# A minibinder against a DUF1508 domain-containing protein

The surface covered by this minibinder belongs to a DUF1508 domain-containing protein from Bacteroidota. It comprises a helix edged with lysines, exposed aromatic loops, and a strand beside an arginine-bearing helix.

Target: MKKPTYTIIEHEDGFNLRLLNENDELILGSTNYTTFKECEKFLATLKVHMCFQTNFCRTKNAKGKFGFEIRTCWDDLIAISNQYETRNEREEAMLEAFDSNKKAVFIYGKHPIQKPISLMHCA

Starting binder: MSAAELLREFEEYAEENGVSPQVVRDFLALGSGSTADFRLAFEIVRRSLERERRGRRWNPDDDDD

Folding the sequences together gives this model.
């Protein structure tokens, strides 16, 4: 099976990190950084925080969907998960993120598998 | 405090608190650039571990309807 991946995606406003599962589906994406080097350096910061489940903060959005955020030990937002229909799916995704962080390899510019219709969701 | 002194202090802390090898590796990767980076990395580990031990984080699932 493939390994999970951390990747950096370039966009108009800069760069961000993304963690993809073994099926290349998006688990979470970081906040934006101006340069590739800042984003690349930030990977170490993100990985250290993701070693601690206390830094995984559960969320519910206005539509009632379940997600989670990664926050620093000072509660600054640094990454946001995909959104899930059920609490159990969110809990499984949190464990998947925690375990994937341990195993992930870095690949620049790898895009997640996208569903054909949604422009506002990466799955 | 020098980077060498911070590293020794972190190693003692990690031994005393059972910090996993993955955390140690990620600490070293984050701190490798400067003394300030080591200090930041140490603070992240210390604060995160202390918070985890207390188990206190607001959970929206607890706020029913």
């Amino acid at each position: 099976m493939k390994k999970p991946t951390y990747t950096i995606i370039e966009h108009e406003d800069g760069f961000n990190l993304r963690l993809l599962n073994e099926n290349d589906e998006l688990i979470l994406g970081s906040t934006n950084y101006t340069t590739f080097k800042e984003c690349e350096k930030f990977l170490a910061t993100l990985k250290v925080h993701m070693c601690f489940q206390t830094n995984f903060c559960r969320t519910k959005n206005a539509k009632g969907k379940f997600g989670f955020e990664i926050r620093t030990c000072w509660d600054d937002l640094i990454a946001i998960s995909n959104q899930y229909e059920t609490r159990n799916e969110r809990e499984e995704a949190m464990l998947e993120a925690f375990d994937s962080n341990k195993k992930a390899v870095f690949i620049y510019g790898k895009h997640p598998i996208q569903k054909p219709i949604s422009l506002m969701h990466c799955a | 405090m020098s980077a060498a002194e911070l590293l020794r202090e972190f190693e003692e802390y990690a031994e005393e608190n059972g910090v996993s090898p993955q955390v140690v590796r990620d600490f070293l990767a984050l701190g490798s650039g400067s003394t300030a980076d080591f200090r930041l990395a140490f603070e992240i580990v210390r604060r995160s571990l202390e918070r985890e031990r207390r188990g206190r984080r607001w959970n929206p699932d607890d706020d029913d309807d």

The binder approaches with its second and third helices and an acidic tail. Each step edits the incumbent, the best design so far. All structures are computed, and each outcome comes from comparing modelled interfaces rather than from measurement.

## 1. Gln22→Met, Val45→Ala

These edits, in helices 2 and 3 respectively, are predicted to weaken binding. Gln22 rests against the target's Cys51 and Lys102, whereas methionine finds no lasting partner. That loss may outweigh Ala45 settling against the target's Phe52. The starting design stays.

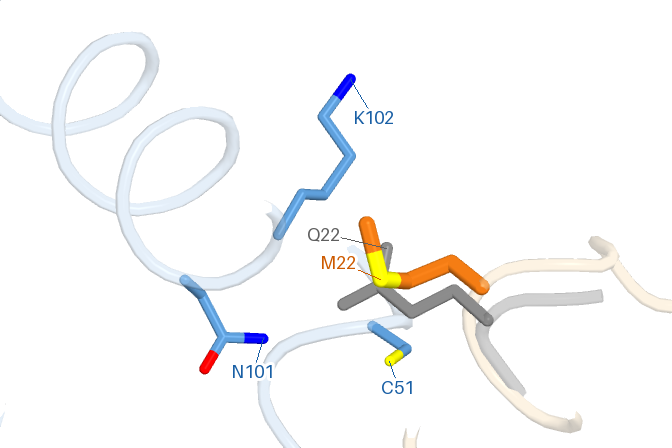
Gln22→Met near the target's Cys51 and Lys102, with the old side chain gray, the new one orange and target residues blue. Each close-up shows one of several predicted models, with close polar atoms joined by dashes; the discussion ignores those that don't recur across predictions.

## 2. Glu52→Tyr, Asp61→Trp

Predicted binding weakens sharply, and the pair is discarded. In the incumbent, Glu52 of helix 3 meets the target's Thr54, while tail residue Asp61 forms salt bridges with its Arg87 and Arg90. Aromatic rings may suit these polar sites poorly, but the variant cannot be placed reliably.

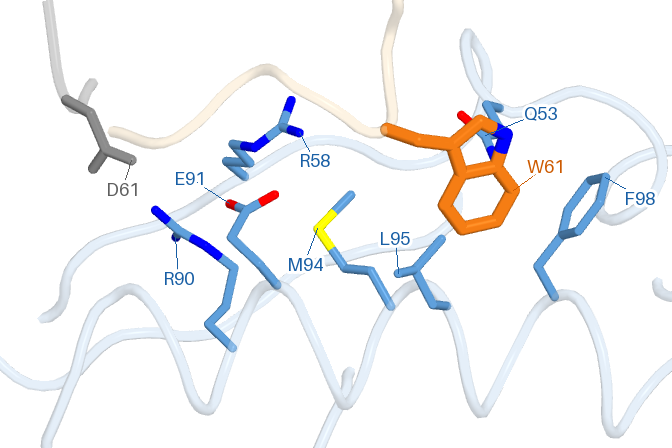
Asp61→Trp, overlaid on the earlier pose, near the target's Arg58, Arg90 and Glu91.

## 3. Gln22→Asp, Asp26→Ala, Glu52→Asp

Together these helical edits are predicted to strengthen binding, and they become part of the incumbent. Asp22 pairs its charge with the target's Lys102, Ala26 keeps contact with its Val48, and the shorter Asp52 hydrogen-bonds to its Thr54 backbone. The tail also shifts, so no single change can claim the gain.

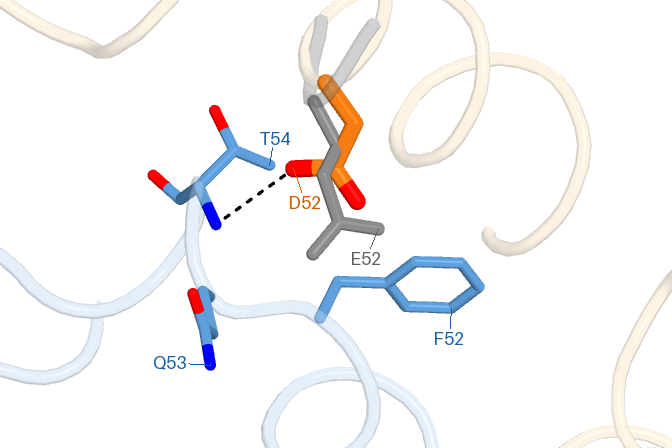
Glu52→Asp beside the target's Phe52, Gln53 and Thr54.

## 4. Leu40→Val, Asp64→His

Weaker binding is predicted, and neither edit is kept. In helix 3, valine appears too short to reach the target's Trp74 as leucine does. In the tail, histidine gives up a salt bridge with the target's Arg87.

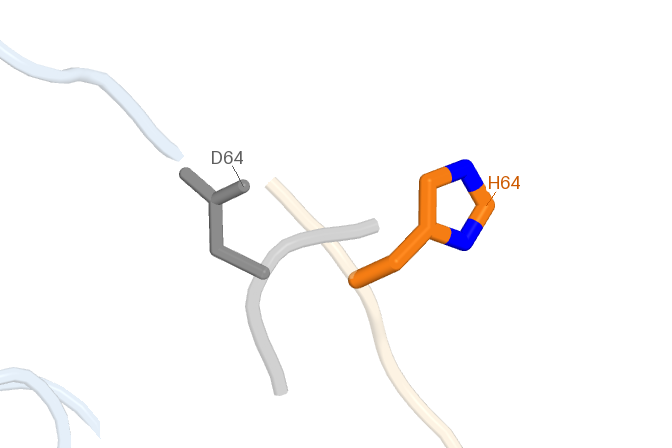
Asp64→His, with no target residue near enough to be drawn.

## 5. Val23→Met, Leu40→Met, Ile44→Phe

This set is predicted to weaken binding greatly and is dropped. The incumbent's Val23, in helix 2, touches the target's Phe52, and Ile44, in helix 3, nestles among its Val48, His49, Cys73 and Trp74, with Leu40 alongside. Longer or bulkier groups may crowd this patch, although the variant's placement is too uncertain to tell.

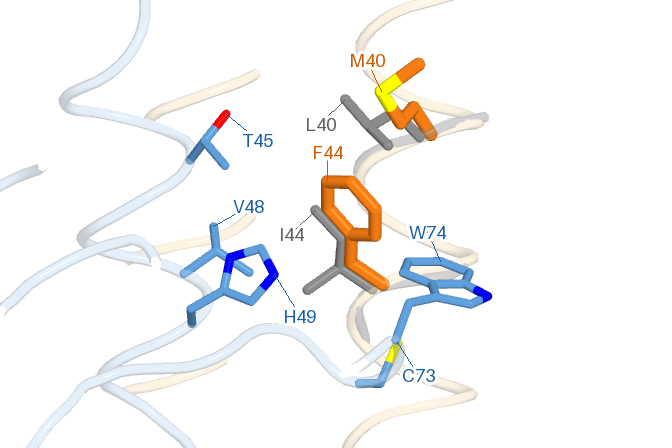
Ile44→Phe and Leu40→Met near the target's Val48, His49, Cys73 and Trp74.

## 6. Ala29→Glu, Asp63→Asn, Asp65→Phe

The trio is predicted to strengthen binding and is carried forward. Glu29, in helix 2, reaches the target's Lys47 to form a salt bridge that alanine cannot. This plausibly offsets the tail, where Asn63 has no stable partner and Phe65 forfeits a bridge to the target's Arg87.

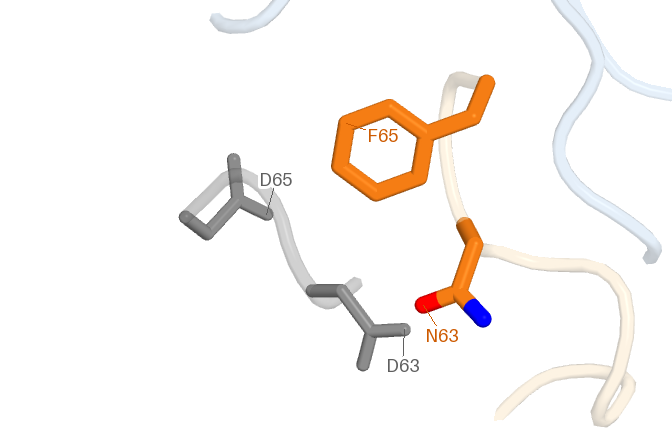
Asp63→Asn and Asp65→Phe, with no target residue within drawing range.

## 7. Gly33→Gln, Glu43→Arg, Asp64→Gln, Phe65→Asp

Computed binding strengthens, giving a new incumbent. The tail's salt bridge with the target's Arg87 moves from position 64 to 65. Arg43, in helix 3, lies against the target's Trp74 as glutamate does, and Gln33, in helix 2, stays free. Arginine can interact favorably with aromatic rings, but the contacts do not clearly explain the gain.

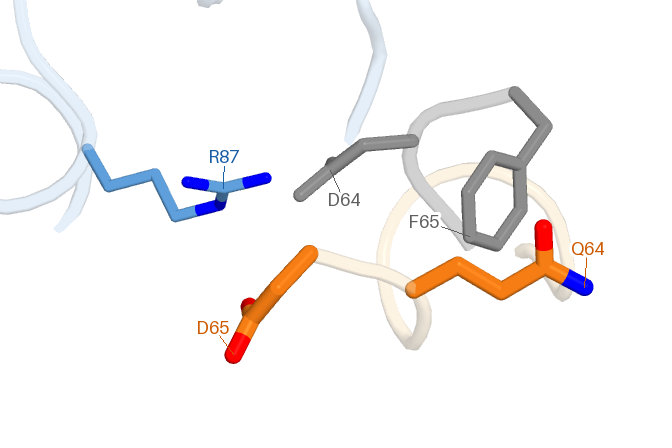
Asp64→Gln and Phe65→Asp near the target's Arg87.

## 8. Asp22→Gln, Leu30→Phe, Asp37→Phe

A large loss of binding is predicted, so the incumbent stands. Gln22 still touches the target's Lys102 but loses the charge pairing, a possible cause. Phe30, in helix 2, merely inherits leucine's neighbors, and Phe37, in helix 3, brings a ring against the target's Lys41.

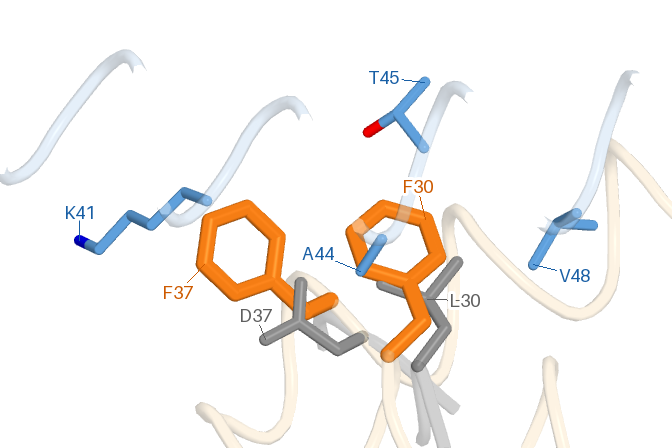
Leu30→Phe and Asp37→Phe by the target's Lys41, Ala44, Thr45 and Val48.

## 9. Leu6→Ile, Phe27→Tyr, Arg57→Gly

Predicted binding is essentially unchanged, and the edits are not retained. Position 6, in helix 1, is off the interface, and either ring at position 27, in helix 2, only grazes the target's Val48. In the tail, Gly57 brushes the target's Gln53 and Thr54, while the binder's Trp58 meets the target's Arg58.

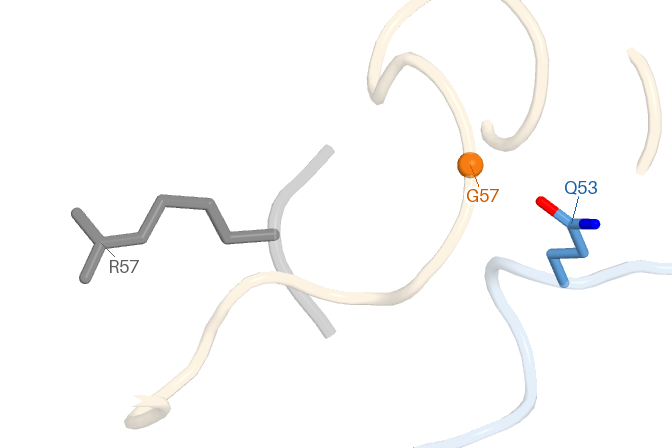
Arg57→Gly near the target's Gln53.

## 10. Asp37→Phe, Ser48→Thr, Asp62→Leu

These edits are predicted to weaken binding markedly and are set aside. Thr48, in helix 3, loses serine's hydrogen bond to the target's Asn55, and neighboring contacts rearrange, perhaps to accommodate its methyl group. Tail residue Leu62 has no partner. Phe37 hardly reaches the target's Lys41, yet, being shared with step 8, it is also suspect.

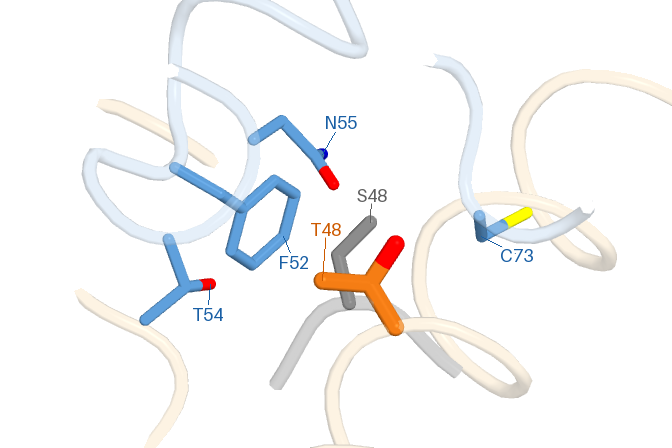
Ser48→Thr among the target's Phe52, Thr54, Asn55 and Cys73.

## 11. Glu29→Tyr, Ser48→His, Arg51→Trp

Binding is expected to weaken severely, and the incumbent remains. The edits remove side chains that make polar links to the target: Glu29 to Lys47, Ser48 to Asn55, and Arg51, in helix 3, to Asp75 and the Cys73 backbone. With no dependable pose, what the rings do instead is unknown.

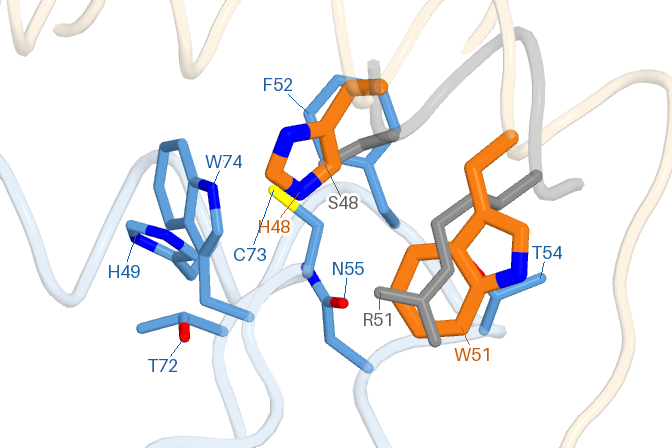
Ser48→His and Arg51→Trp near the target's Phe52, Asn55 and Cys73.

## 12. Val23→Ala, Arg56→Leu

This pair leaves predicted binding about level and is not adopted. Ala23 still meets the target's Phe52 and adds its Cys51. The backbone of tail residue Leu56 hydrogen-bonds to the target's Thr54, perhaps balancing the bond that Arg51 loses to the target's Cys73.

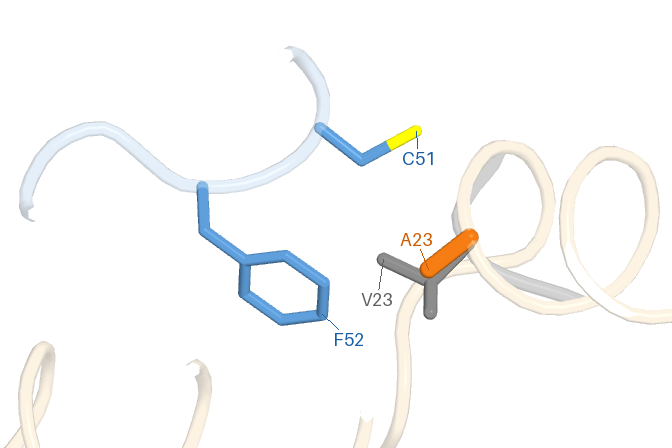
Val23→Ala beside the target's Cys51 and Phe52.

## 13. Ala26→Gly, Arg47→Ser

Much weaker binding is predicted, and both edits are abandoned. Arg47, in helix 3, lies along the target's Trp74 and hydrogen-bonds to its Cys73 backbone, and serine does neither. Gly26 nearly loses the target's Val48 and may also loosen helix 2.

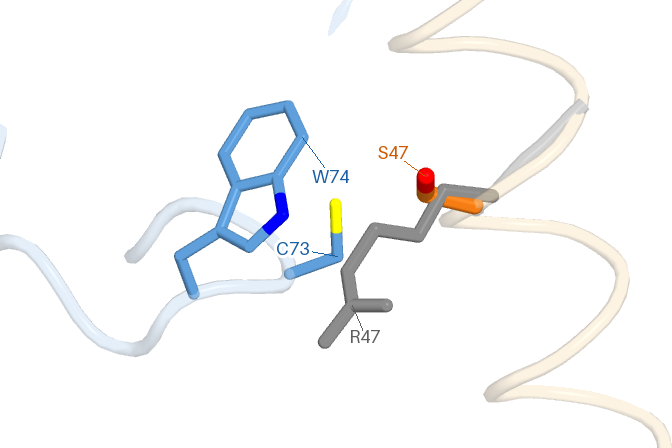
Arg47→Ser beside the target's Cys73 and Trp74.

## 14. Arg57→Gly, Asp61→Pro

These tail edits are predicted to strengthen binding and enter the incumbent. Neither old side chain has a stable partner by now. Gly57 pairs backbone to backbone with the target's Thr54, and the binder's Asn59 does likewise with the target's Phe56 and Arg58, like an added strand. Gly57 brings no net gain in step 9, so Pro61, though scarcely in contact, may help by restricting the tail's shape.

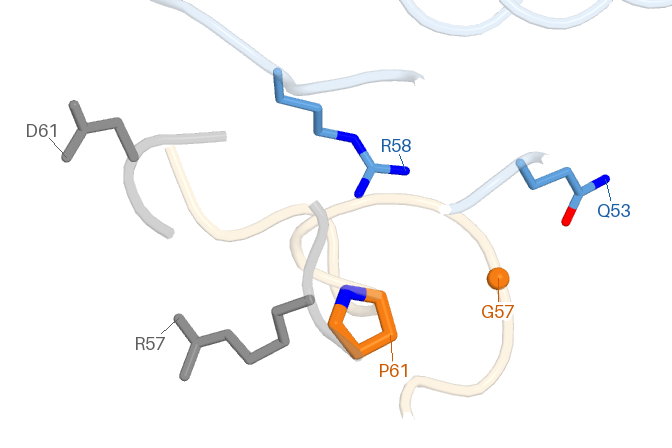
Arg57→Gly and Asp61→Pro near the target's Gln53 and Arg58.

## 15. Ile44→Val, Arg51→Tyr, Asp52→Glu, Trp58→Lys

Modelled binding weakens steeply, and none of these survives. Trp58, in the tail, fits against the target's Phe56, Met94, Leu95 and Phe98, a hydrophobic site that lysine leaves for other partners. Tyr51 loses the bridge to the target's Asp75, Glu52 the bonds to its backbone, and Val44 the contact with its Cys73. The tail's backbone pairing frays too, so the cost is probably shared.

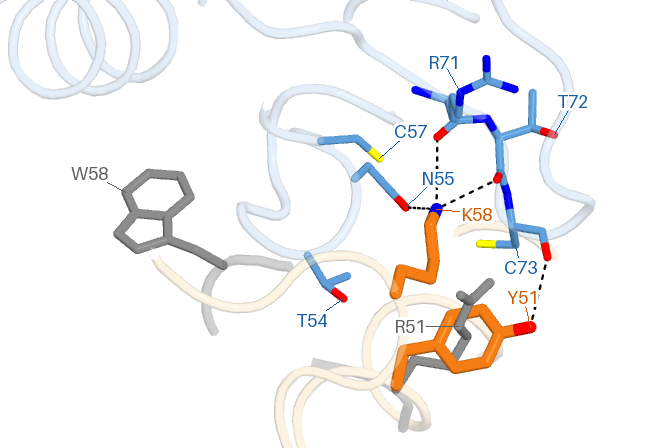
Trp58→Lys and Arg51→Tyr near the target's Asn55, Cys57, Thr72 and Cys73.

## 16. Pro21→Asp, Val23→Ala

No appreciable change in binding is predicted, and the incumbent holds. Position 21, in helix 2, engages the target in neither form. Ala23 again touches the target's Cys51 and Phe52, suggesting that a small nonpolar group suffices.

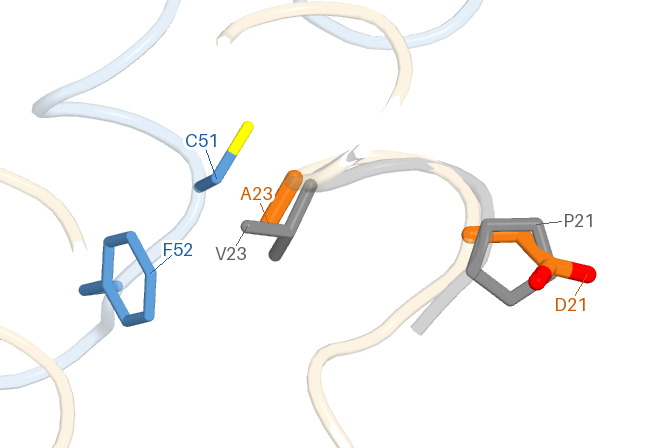
Val23→Ala and Pro21→Asp, shown with the target's Cys51 and Phe52.

## 17. Arg51→Tyr, Asp65→Glu

The pair is predicted to weaken binding and is not kept. Tyr51 retains contact with the target's Cys73 but loses both the hydrogen bond to it and the bridge to its Asp75. Glu65 pairs with the target's Arg90 but releases its Arg87, so even a conserved charge need not preserve geometry.

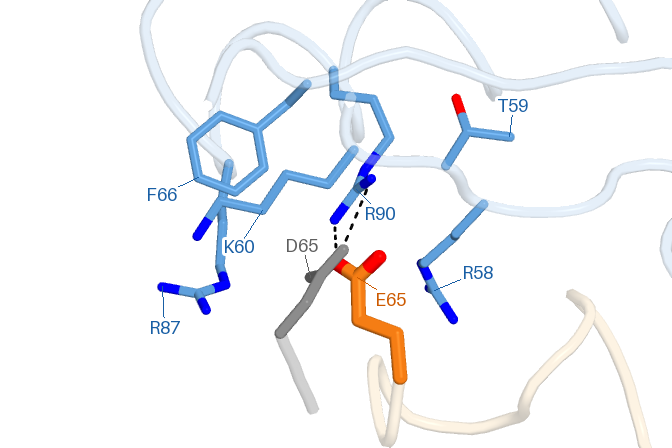
Asp65→Glu near the target's Arg58, Phe66, Arg87 and Arg90.

## What this target wants

The best design combines steps 3, 6, 7 and 14. It is predicted to bind far more strongly than the start, with a confidently modelled interface.

Final binder: MSAAELLREFEEYAEENGVSPDVVRAFLELGSQSTADFRLAFRIVRRSLERDRRGRGWNPPDNQD

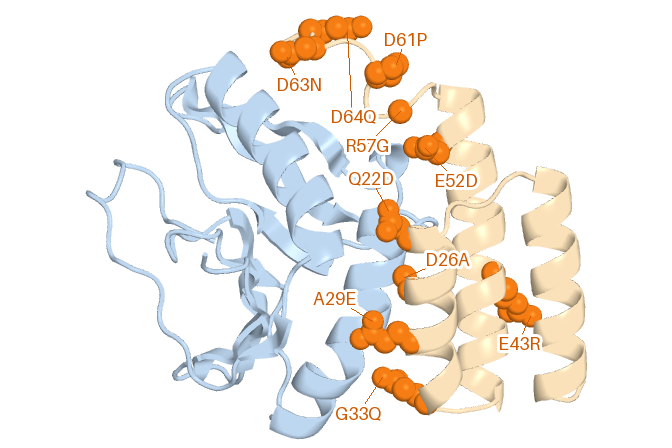
The final complex, with the target pale blue, the binder pale orange and side chains that differ from the start as orange spheres.

Most edits come in groups, so individual preferences are inferences. At the center, the predictions favor aliphatic binder residues, Leu40 and Ile44, against the target's Trp74 and Val48, with valine or alanine at 23 against its Phe52. They favor arginines at 47 and 51 for the target's Cys73–Asp75 loop, and short polar groups, Ser48 and Asp52, for its Asn55 and Thr54.

Around the edge, the favored binder has acids at 22, 29 and 65, facing the target's Lys102, Lys47 and Arg87. Its tail carries Gly57 and Pro61, pairs with the target's strand, and sets Trp58 into a hydrophobic site.

The predictions argue against aromatic rings at binder positions 37, 44, 51 and 52, enlarging Ser48, shortening Leu40 or Arg47, and replacing Trp58 with lysine.